Stepwise Changes to a Nanobody Against a Bacterial UPF0033 Domain-Containing Protein

The target is a UPF0033 domain-containing protein from bacteria, and the binder is a nanobody; residues are numbered sequentially along each chain shown.

Target sequence: MTPPIDRASLVPGATVDFEDMGCGDLAIALMDAMKPLQPGQILKVRALDSGAVEDIPAWCRMRGHALLLSPDEQDREHYYIQKGA

Starting nanobody sequence: QVQLQESGGGLVQAGDSLRLSCAASGRTSNLKVYGWFRQAPGKEREFVAGIYWDSGRTHYADFVKGRFTISRDNVKNTVYLQMNSLKPEDTAVYYCAATYSIDGPRRPRFYAYWGQGTQVTVSS

Modelled complex:
């Protein structure tokens, strides 16, 4: 059983705001936003599109990134994505 | 992707003005920040000015001291750097950059897209 991720311990390497950007553009923008990061660094993403709750986890699986946190009661708009190798 | 093309550089005398332009094309929707950076020979690339696209809010390096103004044209999808009272110390290649990042406009590492640069040379 892994310990819960402490949101306060996550230090983003970059923070991006995509607003309500749609799914096709979202995947490309995520790819571009990850480019300056090193493996292990965290991208904090604000994404408001209704499809993002499905699209971002799928994108992370496809690209080999770890989705550390999704929007929740404490933060309804942000995803924390750790860059994979 | 996003492509940035600078123009407007050149050779001028101290005290002159120049206006640099940066035309953005490609998938530019939702880019949050554009910045101007410069790099003189033997020096690190340094922040000059930045603009938040949606609000028009601007930030300047301390050495600018009111001499330069960054602005934007939403219709042309273009960012400008008006440079007044130019000094020989302003001689550098000037780069336009753009990013989705909101971590602030000053650090080059937060910018995903960069132009090829335009040379500005200020003779005494």
């Amino acid at each position: 059983m892994t310990p819960p991720i402490d949101r306060a311990s996550l230090v983003p390497g970059a923070t991006v705001d995509f607003e309500d950007m749609g799914c096709g553009d979202l995947a490309i923008a995520l790819m571009d936003a990850m480019k300056p990061l090193q493996p292990g660094q965290i991208l904090k993403v604000r994404a408001l599109d209704s499809g993002a709750v499905e699209d971002i986890p799928a994108w992370c699986r496809m690209r080999g990134h770890a989705l550390l946190l999704s929007p929740d009661e404490q933060d309804r708009e942000h995803y924390y994505i750790q860059k994979g190798a | 992707q996003v492509q940035l093309q600078e123009s407007g550089g050149g050779l001028v005398q101290a005290g002159d003005s120049l206006r640099l332009s940066c035309a953005a094309s490609g998938r530019t929707s939702n880019l949050k920040v554009y910045g101007w950076f410069r790099q003189a020979p033997g020096k690190e690339r340094e922040f000059v000015a930045g603009i938040y696209w949606d609000s028009g809010r601007t930030h300047y390096a301390d050495f600018v001291k009111g001499r330069f103004t960054i602005s934007r044209d939403n219709v042309k999808n273009t960012v400008y750097l008006q440079m007044n009272s130019l000094k020989p110390e302003d001689t550098a290649v000037y780069y336009c950059a753009a990013t989705y990042s909101i971590d602030g406009p000053r650090r080059p590492r937060f910018y995903a897209y960069w132009g090829q640069g335009t040379q500005v040379t200020v003779s005494s």

Everything reported here, structures and outcomes alike, was computed from a model's own scoring of the interface, and nothing was measured in a laboratory.

The first mutant carried a single swap in CDR3 of the nanobody, Gly104 to Asn. It was predicted to be deleterious, so the starting design remained the running best. The model had no dependable placement for either version on the target, so no contacts can explain the result. The swap put a polar side chain where there had been none.

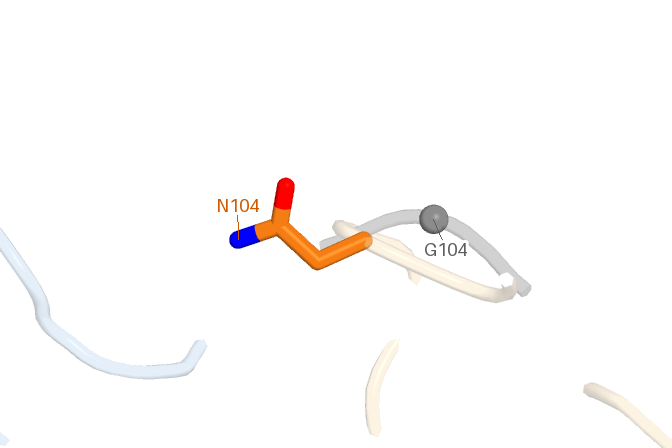
Close-up of Gly104 to Asn, with the old side chain in gray, the new one in orange and the old binder laid onto the new pose; target residues would be blue, but none is close enough to be drawn. In every panel, a dashed line is a polar contact in that particular model; the text goes by what most predictions agree on, which may be fewer bonds.

Two CDR3 swaps came next, Tyr100 to Trp and Arg109 to Thr. Together they were predicted to be neutral, and the running best was kept. Trp preserves an aromatic ring at 100, while Thr removes a positive charge at 109. Without a reliable docked structure, the separate effect of each swap cannot be told.

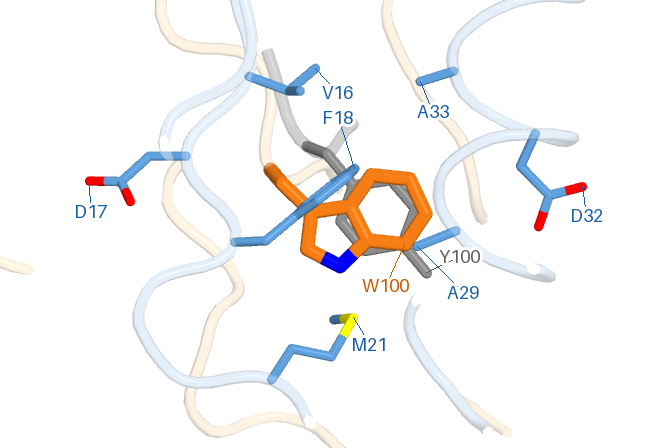
Close-up of Tyr100 to Trp, with target residues Val16, Asp17, Phe18, Met21, Ala29, Asp32 and Ala33.

The next mutant combined Asp54 to Ser in CDR2 with Asp103 to Arg in CDR3. This pair was predicted to be deleterious and was not carried forward. One swap removed a negative charge and the other reversed one, but the model still gave no trustworthy contacts, and the pair does not show which change did the harm.

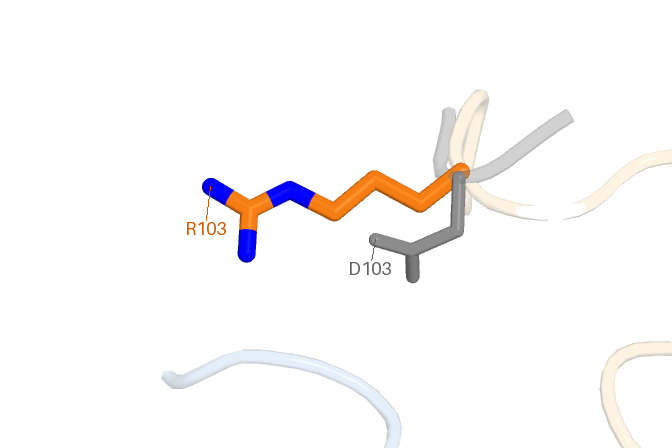
Close-up of Asp103 to Arg, with the old binder laid onto the new pose and no target residue close enough to be drawn.

In CDR1, Asn30 to Asp was tried alone. The prediction was again deleterious, leaving the running best unchanged. The two side chains are nearly the same size, so the added negative charge may be what mattered, although no settled interface was available to test that idea.

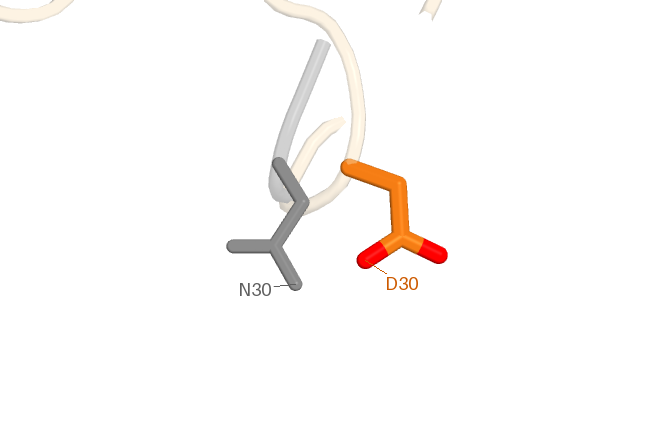
Close-up of Asn30 to Asp, with the old binder laid onto the new pose and no target residue close enough to be drawn.

Another CDR1 mutant changed Arg27 to Pro. It too was predicted to be deleterious against the running best, which stayed in place. The swap removed a long, positively charged side chain, and losing that charge is a possible reason, but the modelled contacts were too uncertain to support it.

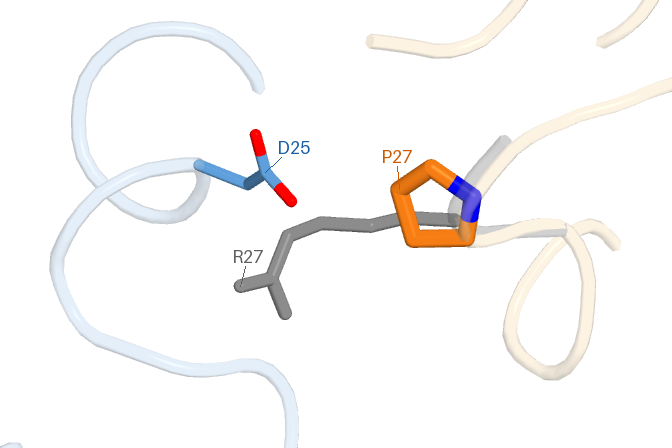
Close-up of Arg27 to Pro, with the old binder laid onto the new pose and target residue Asp25.

Ile102, in CDR3, was then changed to Asp. This was predicted to be deleterious, and the design was set aside. A greasy side chain had been replaced by a charged one, which would suit a water-avoiding contact poorly. Whether Ile102 made such a contact could not yet be seen.

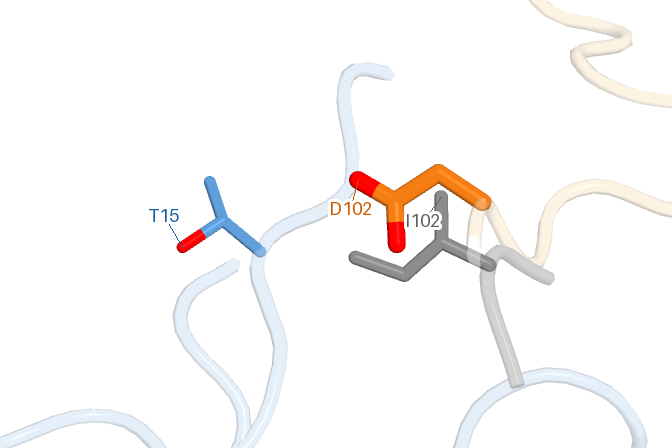
Close-up of Ile102 to Asp, with the old binder laid onto the new pose and target residue Thr15.

The following mutant paired Lys32 to Tyr in CDR1 with Asp103 to Glu in CDR3. The combination was predicted to be deleterious, so neither swap was kept. The first exchanged a positive charge for an aromatic ring; the second kept the negative charge on a longer side chain. No firm contacts were available to separate their effects.

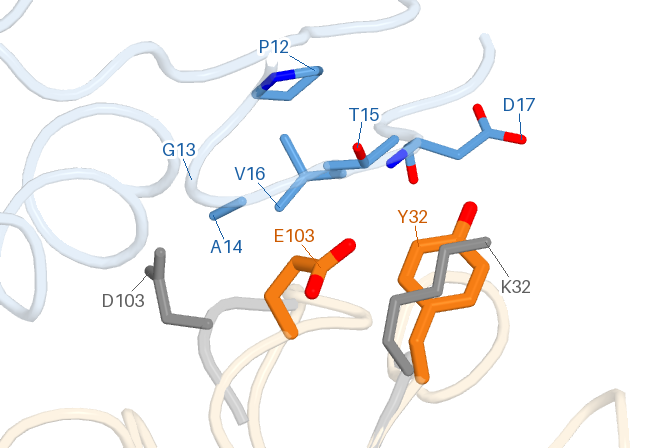
Close-up of Lys32 to Tyr and Asp103 to Glu, with the old binder laid onto the new pose and target residues Pro12, Gly13, Ala14, Thr15, Val16 and Asp17.

Two more CDR3 swaps were made together, Ile102 to Leu and Tyr113 to Trp. They were predicted to be deleterious, and the running best did not change. Both are conservative: Leu is as greasy as Ile but differently branched, and Trp is a larger aromatic than Tyr. With no reliable placement, the contacts do not explain the loss.

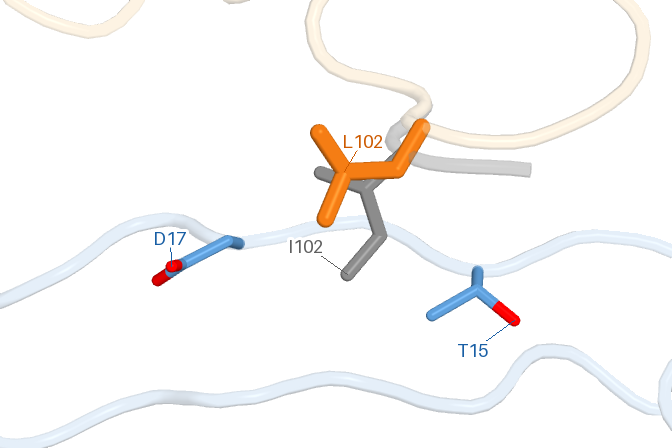
Close-up of Ile102 to Leu, with target residues Thr15 and Asp17.

Near the end of CDR3, Ala112 was changed to Phe. This swap was predicted to be strongly beneficial, and the mutant became the running best. The model now placed the binder with confidence, and Phe112 rested against the target's Val16, in a strand, and Ala33, in a helix. A likely reason is that the large aromatic ring covers greasy surface that the small Ala could not.

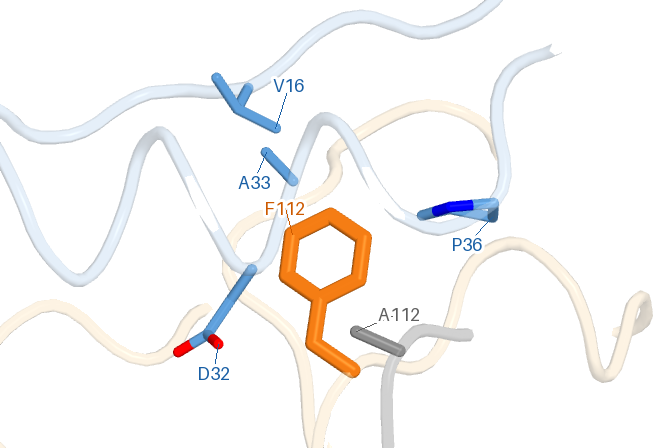
Close-up of Ala112 to Phe, with target residues Val16, Asp32, Ala33 and Pro36.

On that background, Ser101 in CDR3 was changed to Phe. The result was predicted to be strongly beneficial once more, and the mutant became the new running best. Ser101 had used its side chain to hydrogen-bond the backbone of the target's Thr15. Phe101 gave that up and instead nestled among Ala14, Val16, Ala33, Pro36 and Leu43. Nearby, Phe110 gained contact with Pro36, and Phe112 gained Phe18 and Ala29 while losing Val16. Tyr100 lost Ala29, and Tyr113 lost a hydrogen bond to Asp32. The gain probably reflects a greasy patch better matched by a large aromatic than by a small polar side chain.

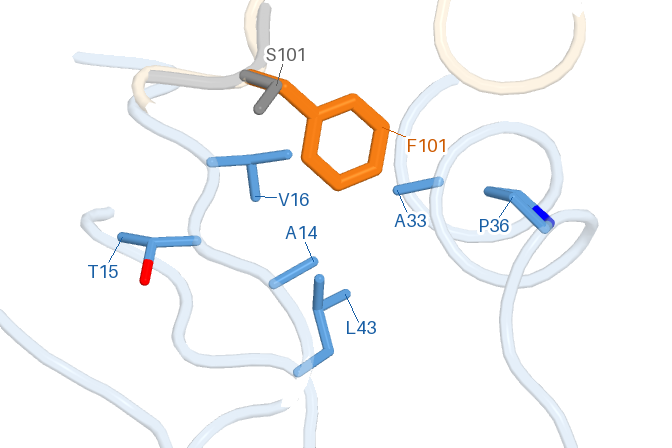
Close-up of Ser101 to Phe, with target residues Ala14, Thr15, Val16, Ala33, Pro36 and Leu43.

Tyr100 to Leu was the next swap in CDR3. It was predicted to be strongly deleterious, and the running best stood. Tyr100 had paired backbone to backbone with the target's Asp17 and lain against Phe18 and Met21; Leu100 kept only Phe18. The binder's Lys32 also lost its contact with Glu19, and Phe112 lost Phe18 and Ala29. Leu is greasy but has no aromatic ring, which may be why it was a poor substitute.

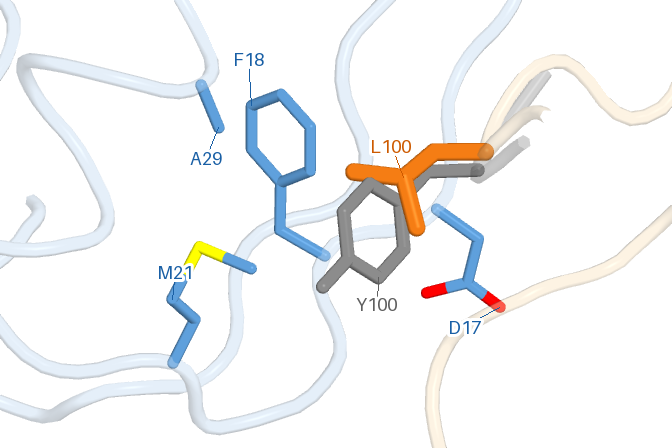
Close-up of Tyr100 to Leu, with target residues Asp17, Phe18, Met21 and Ala29.

Ile102 was next changed to Ser. This mutant was predicted to be strongly deleterious and was not carried forward. In the running best, Ile102 formed a backbone-to-backbone hydrogen bond with the target's Thr15 and rested its side chain on the same residue. With Ser102, the model no longer found a dependable placement. The small polar side chain probably could not replace the greasy contact.

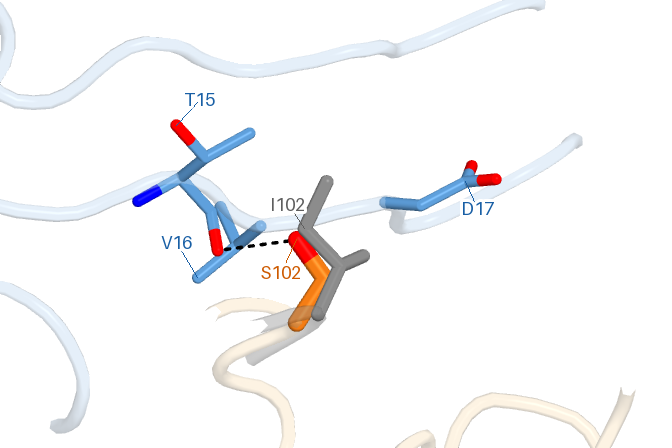
Close-up of Ile102 to Ser, with target residues Thr15, Val16 and Asp17.

Gly104 to Asn returned, now joined by Arg109 to Glu, also in CDR3. The pair was predicted to be beneficial and became the running best. Gly104 had made no steady contact, whereas the side chain of Asn104 hydrogen-bonded the backbone of the target's Gly13. At 109, Glu touched Pro36 just as Arg had. The binder's Asp103 also gained a hydrogen bond to Thr15. The new polar contact at 104 may have helped, but the two swaps were not separated, and Asn104 alone had fared worse in the starting design.

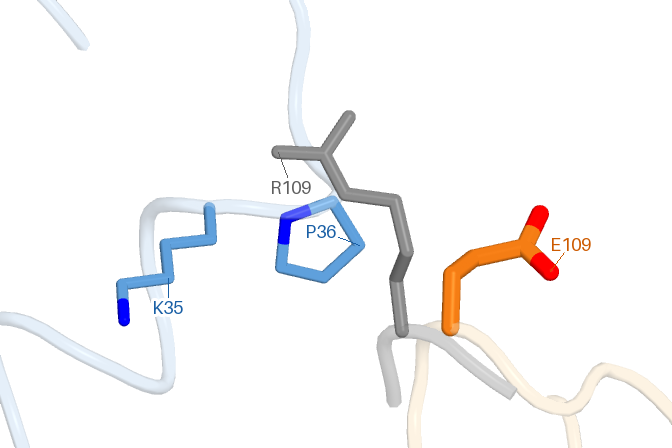
Close-up of Arg109 to Glu, with target residues Lys35 and Pro36.

The next mutant joined Asn30 to Ser in CDR1 with Phe101 to Ile in CDR3. It was predicted to be strongly deleterious, so both swaps were dropped. Ser30 kept the hydrogen bond to the backbone of the target's Phe18 but lost contact with Glu19. Ile101 kept only Val16 of the five residues Phe101 had touched. Elsewhere, Asn104 lost its bond to Gly13, Phe110 lost Ala14 and Phe112 lost Phe18, while Tyr100 gained Ala29. The smaller, non-aromatic Ile probably filled the patch less well, though the pair leaves the share of each swap open.

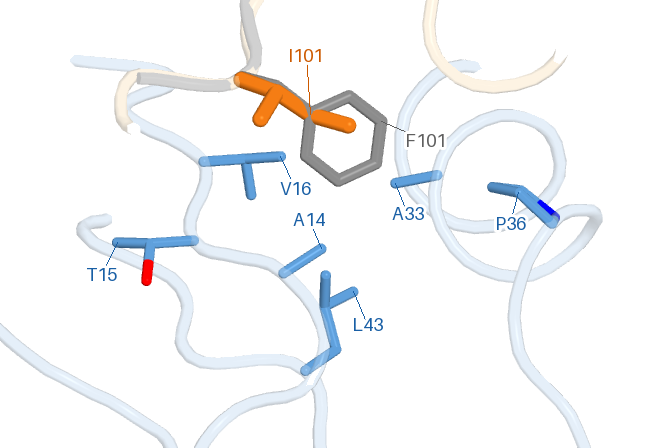
Close-up of Phe101 to Ile, with target residues Ala14, Thr15, Val16, Ala33, Pro36 and Leu43.

Tyr100 to Val and Phe110 to Leu, both in CDR3, were tried together. The prediction was strongly deleterious, and the running best was retained. Val100 lost the backbone pairing with Asp17 and the contacts with Phe18 and Met21, touching Ala33 instead. Leu110 made only slight contact with Gly13 and Ala14, where Phe110 had covered Ala14 and Pro36. The whole binder moved: Arg27 traded its salt bridge with Asp25 for one with Asp32, Asn30 lost Phe18 and Glu19, and Phe112 gained Lys35 and Pro36 of the target. Losing two aromatic rings is a plausible cause, but their effects cannot be separated.

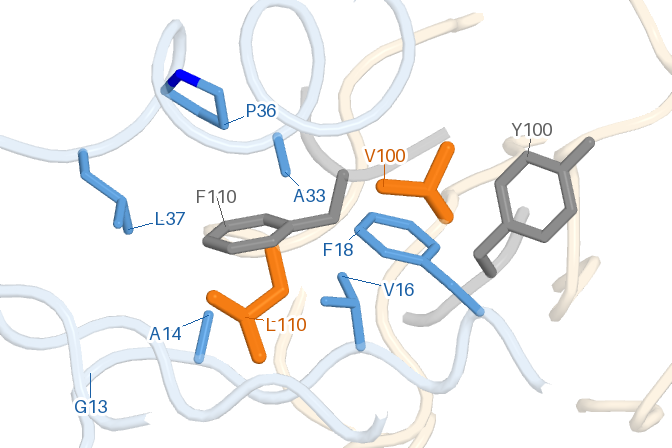
Close-up of Tyr100 to Val and Phe110 to Leu, with target residues Gly13, Ala14, Val16, Phe18, Ala33, Pro36 and Leu37.

Ile102 to His was made alone in the running best. It was predicted to be strongly deleterious and was rejected. Ile102 had again been pairing with the backbone of Thr15 and covering its side chain, and with His102 the confident placement disappeared. His is not small, so its polarity is the likelier problem.

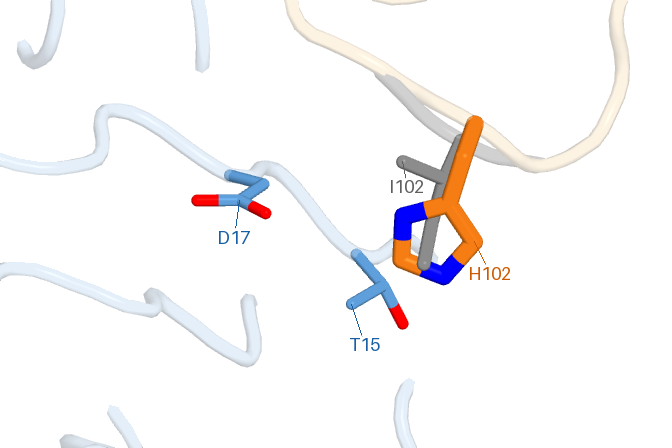
Close-up of Ile102 to His, with the variant laid onto the earlier design's pose and target residues Thr15 and Asp17.

The overall best was therefore the mutant carrying Phe101, Asn104, Glu109 and Phe112, predicted to be far better than the starting design.

Final nanobody sequence: QVQLQESGGGLVQAGDSLRLSCAASGRTSNLKVYGWFRQAPGKEREFVAGIYWDSGRTHYADFVKGRFTISRDNVKNTVYLQMNSLKPEDTAVYYCAATYFIDNPRRPEFYFYWGQGTQVTVSS

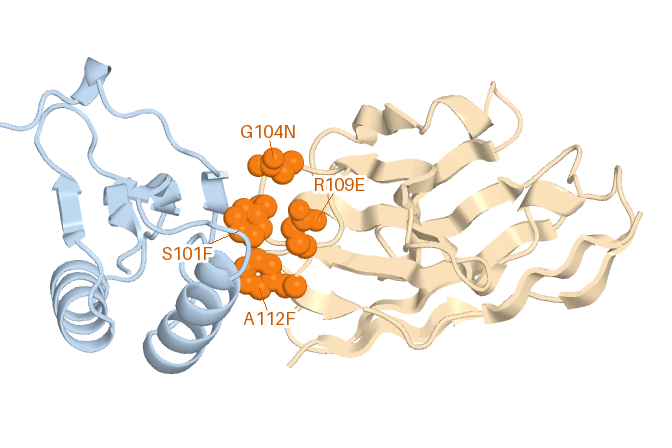
The whole final complex, with the target in pale blue, the binder in pale orange and the side chains that differ from the start as orange spheres.

The predictions favor a binder whose CDR3 lies along the target's strand from Ala14 to Asp17 and reaches the neighboring helix. Large aromatics suit the greasy surface there. Phe101 covers Ala14, Val16, Ala33, Pro36 and Leu43, and Phe112 meets Phe18, Ala29, Asp32 and Ala33; each gave a large predicted gain when introduced alone. Ile at 101 did poorly, but only alongside Ser30. Phe110 appears useful against Ala14 and Pro36, though Leu there was tested only with Val100.

Position 100 favors an aromatic. Leu alone was strongly unfavorable, Val failed in a pair, and Trp was neutral in a pair before the binder had a settled placement. Position 102 favors Ile, which sits on Thr15: Asp, Ser and His each did worse alone, so polar side chains are best avoided. Leu also did worse, but together with Trp113.

Polar and charged residues work around this core. Asn104 bonds to Gly13, although its benefit was seen only together with Glu109. Asp103 bonds to Thr15, and both of its replacements, Arg and Glu, accompanied losses in pairs. In CDR1, Arg27 and Lys32 form salt bridges with the acidic residues Asp25, Asp17 and Glu19, which argues for keeping positive charge there; Pro27 did worse alone, and Tyr32 did worse in a pair. Asn30 holds the backbone of Phe18 beside Glu19, and changing it to Asp was unfavorable. Added negative charge near these acids is a risk. Asp54 already sits close to Glu19, but its only replacement, Ser, came with Arg103, so whether a neutral residue would help there remains open.